The target is a putative sugar diacid recognition domain-containing protein from Bacillales, possibly a single domain of it: MHITEELAYPIIEKLKTIVHYNINIMNESGVIVASTDSTRINQVHEGALYVLKQKSSLIIFENDLDKYHGSKEGINLPIEFMGEIIGVVGVTGSPWNWISL

The starting binder is an antibody Fv: VH: EVQLVESGGGLVQPGGSLRLSCAASGFTFSDRSMNWVRQAPGKGLEWVSYIKKDGDKTYYADSVKGRFTISRDNAKNSLYLQMNSLRAEDTAVYYCARFKSVGIITAGKPDNDYWGQGTLVTVSS VL: DIVMTQSPLSLPVTPGEPASISCRSSQSSSLLGVNVPVDWYLQKPGQSPQLLIYLTVLQLSGVPDRFSGSGSGTDFTLKISRVEAEDVGVYYCMQSTNLFTFGQGTRLEIK

Numbering is sequential along each chain; binder residues carry VH or VL, and all others belong to the target. Every structure and outcome here is predicted by a model, and none is measured.

At the site, CDR-H3 pairs with the target backbone at Val44, Glu46 and Lys67. CDR-H2 meets the acidic loop around Asp64 and Asp66, while VL covers the helix bearing Tyr50 and reaches Leu65 and Lys67.

## Variant 1: around two acids

What happens when VH Lys57Leu, VH Gly103Lys and VL Tyr54Trp arrive together?

Result: Predicted affinity falls sharply. Originally, VH Lys57 forms a salt bridge with Asp64, while VH Gly103 and VL Tyr54 hydrogen-bond to Glu46. The variant cannot be placed reliably on the target, and no single mutation can be blamed.

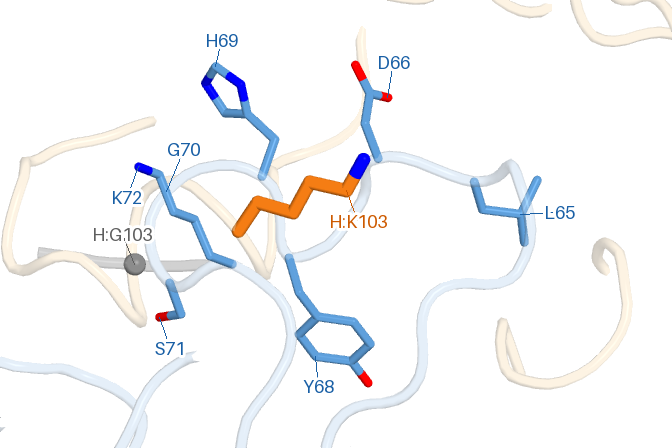
VH Gly103Lys is overlaid on the earlier pose near His69, Gly70 and Ser71, with the old side chain gray, the new one orange and target residues blue. Dashes in these pictures mark polar contacts in a single prediction; the text goes by what most predictions agree on, which may be fewer bonds.

## Variant 2: one carbon fewer

How much does VH Ile104Val matter?

Result: The ranking hardly moves, and the starting design remains the current lead. Valine keeps isoleucine's contacts with Gln43 and His45 but misses Ile32 and Arg40, suggesting that the extra reach contributes little.

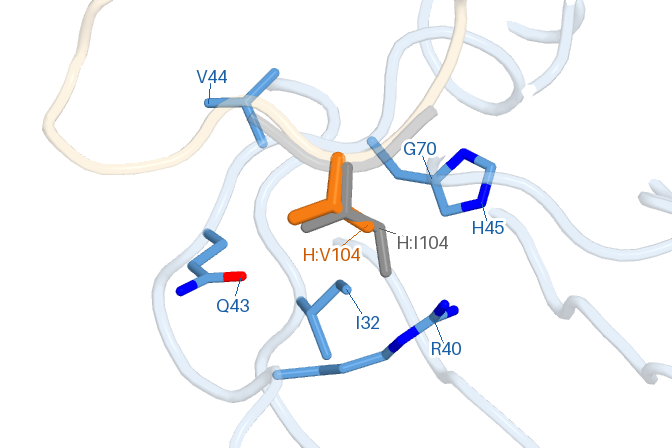
VH Ile104Val is shown with Ile32, Arg40, Gln43 and His45.

## Variant 3: proline in CDR-H3

What does VH Ala107Pro do?

Result: It brings a predicted gain and becomes the current lead. Alanine has no lasting contact, and proline only grazes Asn42, Gln43 and Val44. Since proline restricts the backbone, it may help hold the loop in its binding shape.

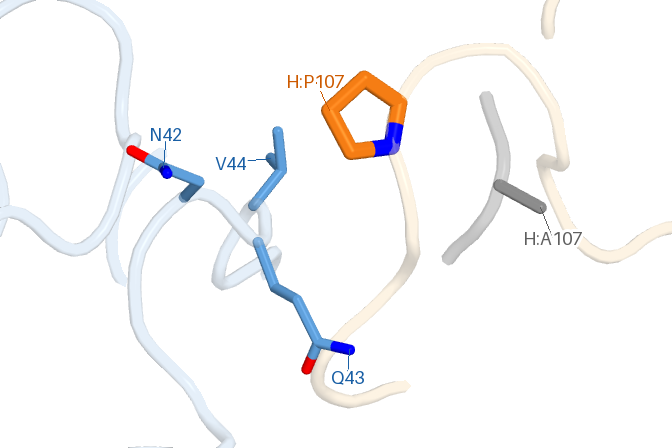
VH Ala107Pro appears near Asn42, Gln43 and Val44, with the old binder overlaid on the new pose.

## Variant 4: proline in CDR-L3

How does VL Ser96Pro fare?

Result: It is predicted to be harmless, but is not kept. Serine's hydrogen bond and packing with Lys67 give way to contact with Tyr68, possibly an even trade. A salt bridge from VH Lys52 to Asp66 also disappears.

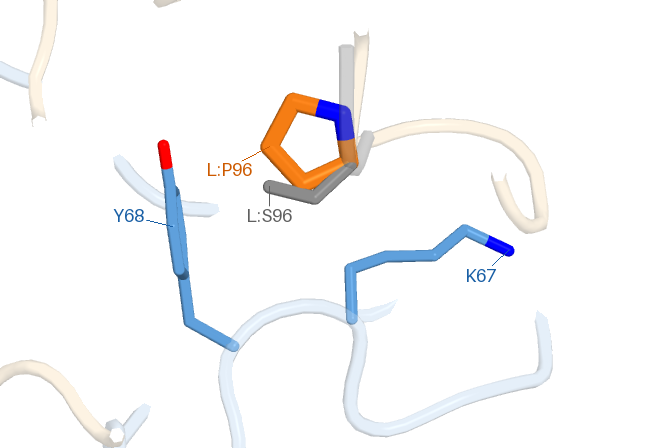
VL Ser96Pro is shown beside Lys67 and Tyr68.

## Variant 5: a smaller ring

What follows from VH Tyr59His in CDR-H2?

Result: Predicted affinity holds steady, and the current lead stays. Histidine gives up tyrosine's packing against Asp64 but preserves the hydrogen bond, so the larger ring seems dispensable.

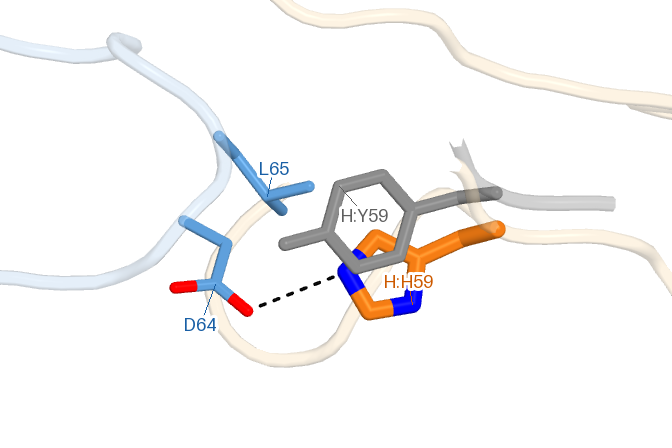
VH Tyr59His is shown with Asp64 and Leu65.

## Variant 6: lysine alone

What does VH Gly103Lys do by itself?

Result: The variant ranks lower. The backbone hydrogen bonds to Glu46 survive, and the lost VH Lys52 bridge also vanishes in harmless variants, so contacts offer little explanation. A side chain may crowd this spot or strain a backbone shape that suits glycine.

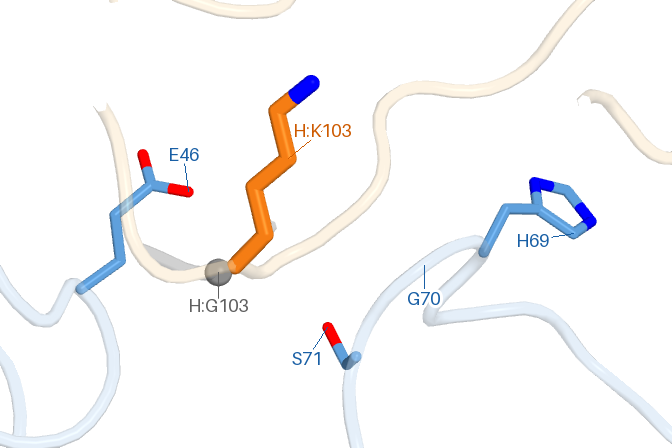
VH Gly103Lys appears among Glu46, His69, Gly70 and Ser71.

## Variant 7: phenylalanine in CDR-H3

How does the interface respond to VH Ile105Phe?

Result: Predicted affinity falls. Isoleucine pairs its backbone with Val44 and rests against Val44 and Glu46. With phenylalanine the pose shifts: the residue meets Ile60, Glu73, Gly74 and Ile75, and its backbone bonds to Asn24 and His45. These contacts apparently fail to replace the original pairing.

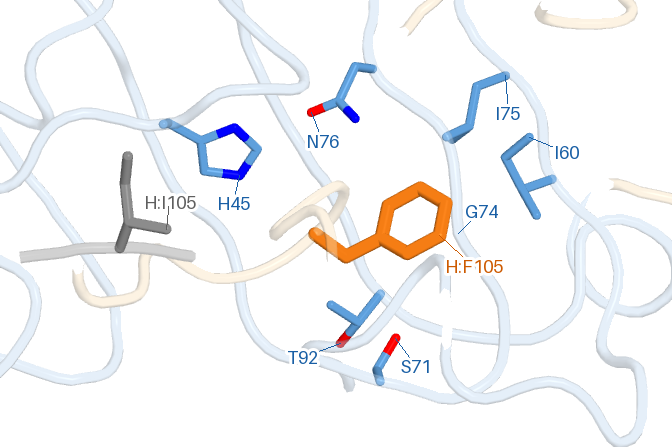
VH Ile105Phe is shown near His45, Ile60, Gly74 and Ile75, with the old binder overlaid on the new pose.

## Variant 8: methionine in CDR-L1

Where does VL Leu31Met rank?

Result: It comes out about level with the current lead and is set aside. Leucine lies against Trp96, whereas methionine finds no consistent partner, so this hydrophobic contact seems to count for little.

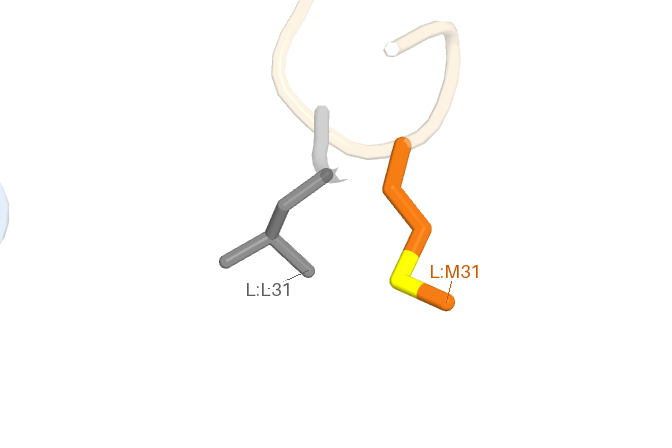
VL Leu31Met is shown with the old binder overlaid on the new pose and no target residue close enough to draw.

## Variant 9: three loops

What comes of combining VH Lys57His, VH Val102Trp and VL Asn35Val?

Result: There is a large predicted loss. In the current lead, VH Lys57 pairs with Asp64, VH Val102 bonds to the backbone on either side of Tyr68, and VL Asn35 hydrogen-bonds to Tyr50. No dependable pose emerges for the variant. Lost polar contacts and tryptophan's bulk are plausible causes that cannot be separated.

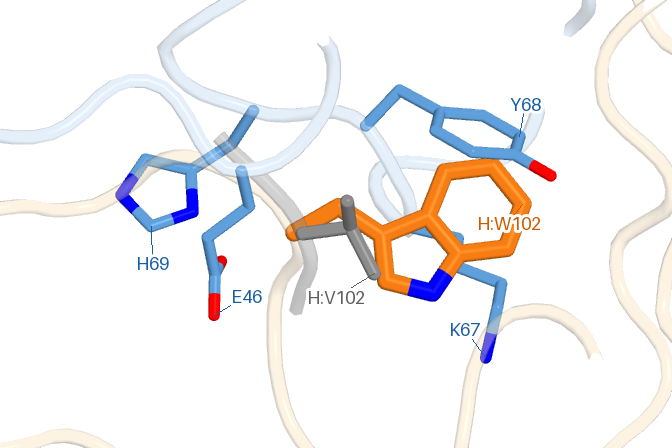
VH Val102Trp is overlaid on the earlier pose near Glu46, Lys67, Tyr68 and His69.

## Variant 10: a branched side chain

What is the effect of VH Gly103Ile?

Result: It is predicted to be harmful. Isoleucine retains the Glu46 bonds, adds a backbone bond to Gly47 and presses against His45 and Glu46. However, VH Ile104 loses Ile32 and VL Leu58 loses Tyr50, so making room may disturb the surrounding fit.

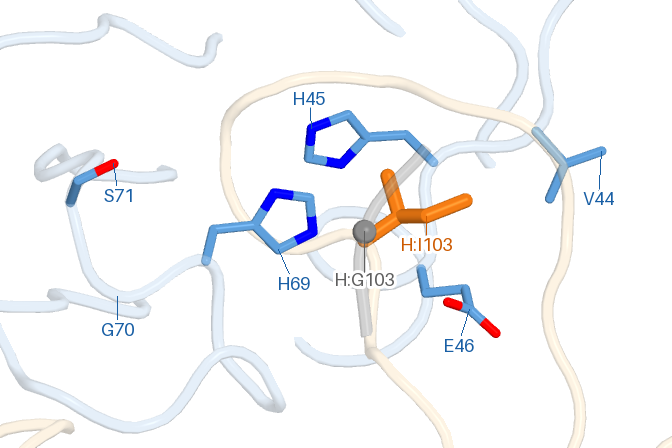
VH Gly103Ile is shown with His45, Glu46, His69 and Gly70.

## Variant 11: tyrosine in CDR-H3

And what about VH Gly103Tyr?

Result: This variant ranks below the current lead. Glycine's backbone-to-backbone bond with Glu46 disappears, although its other bond to that residue remains. VL Val34 also parts from Ile59 and VL Leu58 from Tyr50, consistent with a ring that is hard to accommodate.

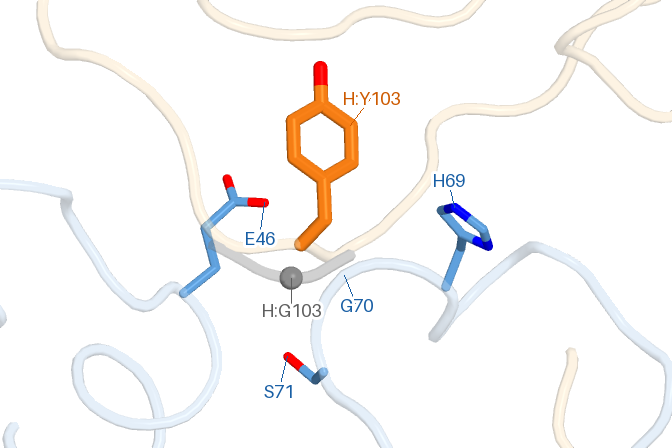
VH Gly103Tyr appears near Glu46, His69, Gly70 and Ser71.

## Variant 12: both CDR3 loops

How do VH Gly103Asn, VL Thr97Met and VL Phe100Trp fare together?

Result: Predicted affinity falls. Asparagine keeps the Glu46 bonds, tryptophan keeps the Leu65 contact, and methionine gives up only a faint touch on Asn63. Nearby, VH Ile105 stops packing against Val44. Replacing glycine is a reasonable suspect, though this variant does not isolate it.

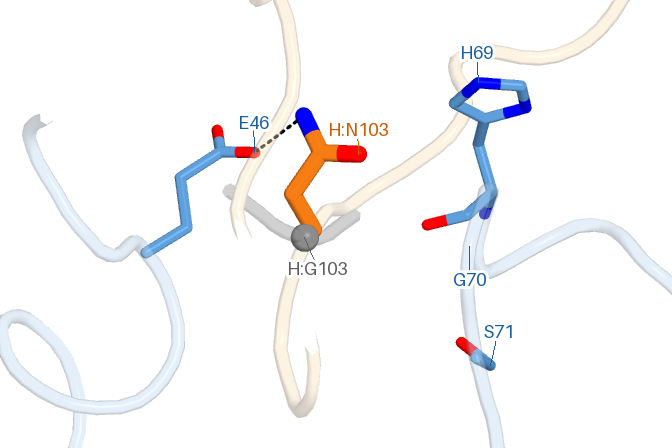
VH Gly103Asn is shown with Glu46, His69, Gly70 and Ser71.

## Variant 13: an acid in CDR-H3

What does VH Ile104Asp bring?

Result: It brings a predicted loss. Aspartate forms a salt bridge with Arg40 and still touches Gln43, but abandons Ile32 and His45. Because valine is tolerated, nonpolar contact near His45 may matter, or the bridge may not repay the cost of stripping water from a charge.

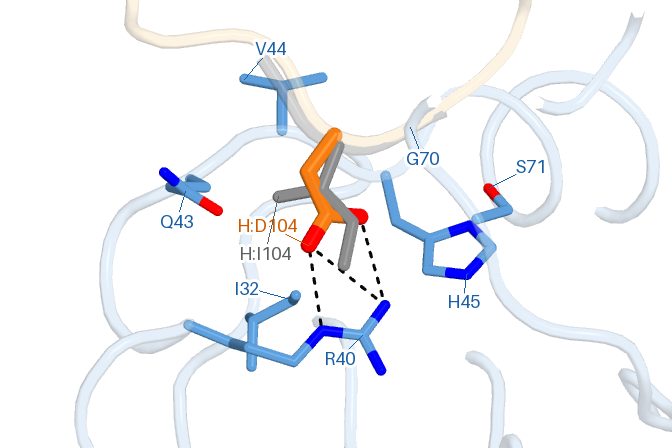
VH Ile104Asp appears among Ile32, Arg40, Gln43 and His45.

## Variant 14: one methyl group

Does VH Gly103Ala make a difference?

Result: Even alanine ranks lower. The bonds to Glu46 persist, so the contacts leave the loss unexplained. With small, large, charged and nonpolar replacements all disfavored, the likeliest inference is that the loop needs glycine's compactness or backbone freedom.

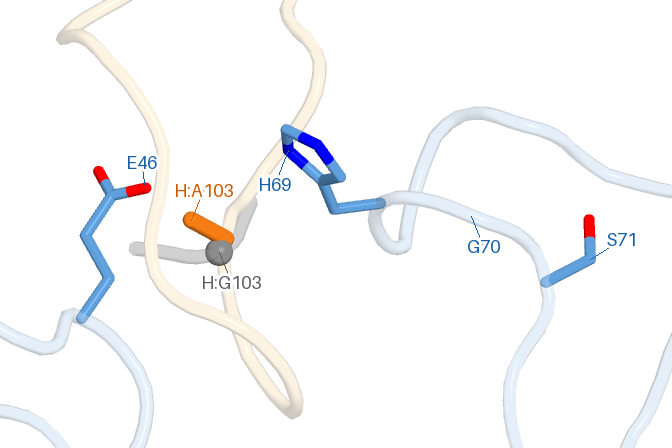
VH Gly103Ala is shown beside Glu46, His69, Gly70 and Ser71.

## Variant 15: an amide in CDR-H2

How does VH Tyr59Gln compare with the current lead?

Result: Predicted affinity is essentially unchanged, and the mutation is not kept. Like tyrosine, glutamine hydrogen-bonds to Asp64 and lies against it, and it also reaches Leu65. All three residues seen here supply that bond, which may explain their similar standing.

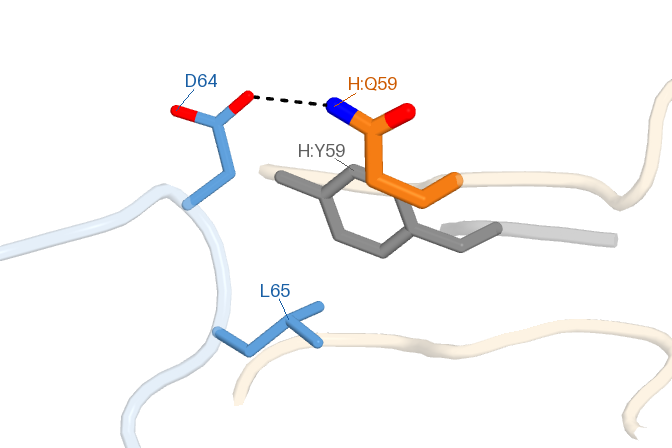
VH Tyr59Gln appears with Asp64 and Leu65.

## Variant 16: two arginines and a tyrosine

What happens with VH Ser101Arg, VH Ile105Arg and VL Phe100Tyr?

Result: Predicted affinity rises, and all three mutations join the current lead. VH Arg105 preserves isoleucine's backbone bond to Val44 and its packing while adding a salt bridge to Glu46. VH Arg101 still contacts His69, VL Tyr100 still contacts Leu65, and VH Pro107 settles against Val44. Arginine's long stem and charged tip plausibly suit the Val44 and Glu46 surface, but the credit belongs to the set.

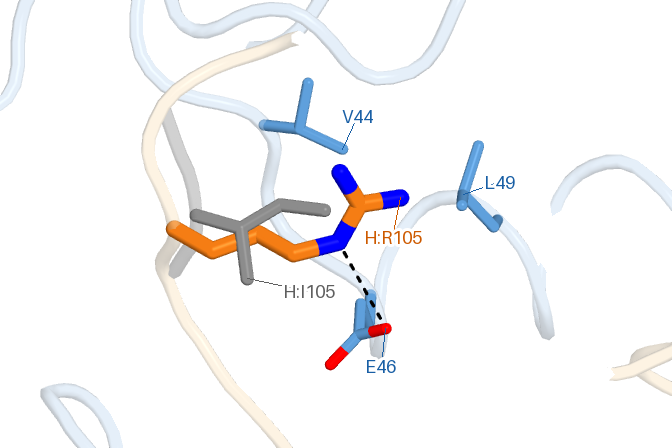
VH Ile105Arg is shown with Val44, Glu46 and Leu49.

## Variant 17: around Lys67 and Tyr68

Where do VH Val102Ile, VL Pro37His and VL Ser96Asp take the design?

Result: It ranks about the same, so the current lead stands. VH Ile102 keeps its backbone bonds and adds packing with Lys67, while VL His37 meets Tyr50 where proline only brushes Tyr68. VL Asp96 gains a salt bridge to Lys67, but VL Asp39 loses its own, and VL Asn35 loses its bond to Tyr50. The exchanges may cancel.

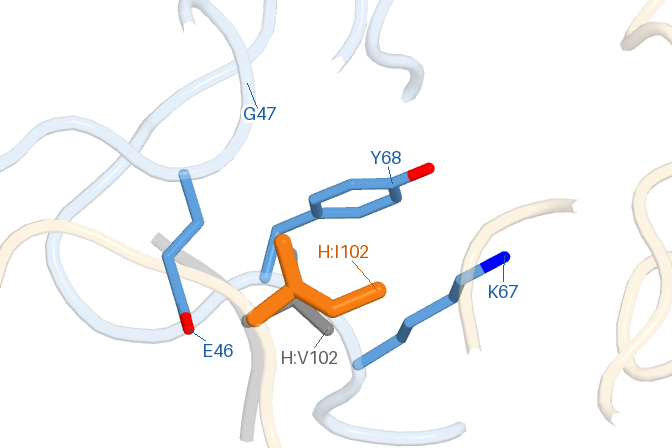
VH Val102Ile appears near Glu46, Gly47, Lys67 and Tyr68.

## Variant 18: around Glu46 and His69

What is the combined effect of VH Arg101Asn, VH Gly103Ile and VL Tyr54Leu?

Result: The variant ranks far lower. Asparagine only skims Asp66 and His69, where arginine rests against His69. Isoleucine packs against Glu46 and Ser71 but drops one of glycine's bonds to Glu46, and leucine cannot supply tyrosine's hydrogen bond to that acid. A weakened network around Glu46 is a plausible cause, though each mutation's share is unknown.

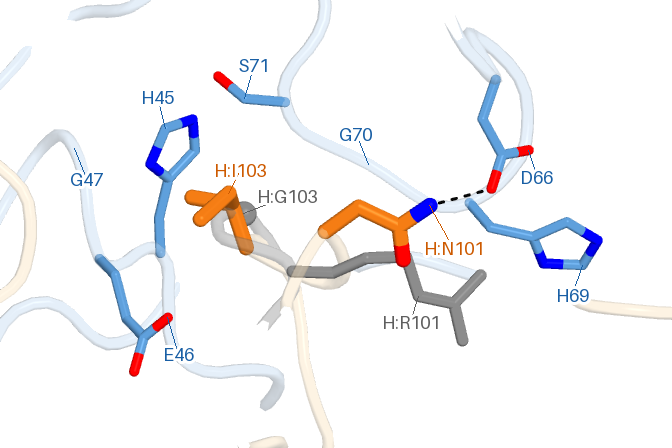
VH Gly103Ile and VH Arg101Asn are shown with Glu46, Asp66, His69 and Ser71.

## What the target wants

The best design is variant 16, carrying VH Ser101Arg, VH Ile105Arg, VH Ala107Pro and VL Phe100Tyr. It ranks far above the start, and its interface is predicted with moderate confidence.

Its sequence is: VH: EVQLVESGGGLVQPGGSLRLSCAASGFTFSDRSMNWVRQAPGKGLEWVSYIKKDGDKTYYADSVKGRFTISRDNAKNSLYLQMNSLRAEDTAVYYCARFKRVGIRTPGKPDNDYWGQGTLVTVSS VL: DIVMTQSPLSLPVTPGEPASISCRSSQSSSLLGVNVPVDWYLQKPGQSPQLLIYLTVLQLSGVPDRFSGSGSGTDFTLKISRVEAEDVGVYYCMQSTNLYTFGQGTRLEIK

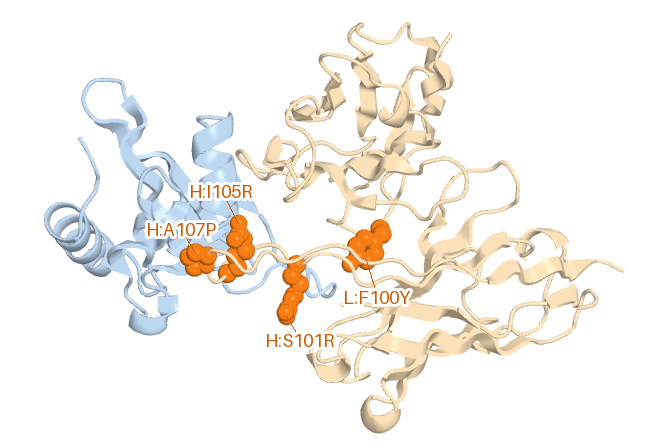
The final complex shows the target in pale blue and the binder in pale orange, with side chains that differ from the start as orange spheres.

The predictions favor a CDR-H3 that pairs closely with the backbone of Val44, Glu46, Lys67 and His69. They prefer glycine at VH 103, an aliphatic residue such as isoleucine or valine at VH 104, and proline at VH 107. Arginine at VH 105 is favored in company with VH Arg101 and VL Tyr100.

Around that loop, the favored design meets Glu46 with VH Lys100 and VL Tyr54, Asp64 with VH Lys57, and Lys67 with VL Asp39, although none of these is tested alone. There is more freedom at VL 31, at VL 96 and among hydrogen-bonding residues at VH 59.

The predictions argue against adding a side chain at VH 103, aspartate at VH 104 or phenylalanine at VH 105, and against combinations that remove several polar contacts at once. An added contact appears worthwhile only when the existing fit survives.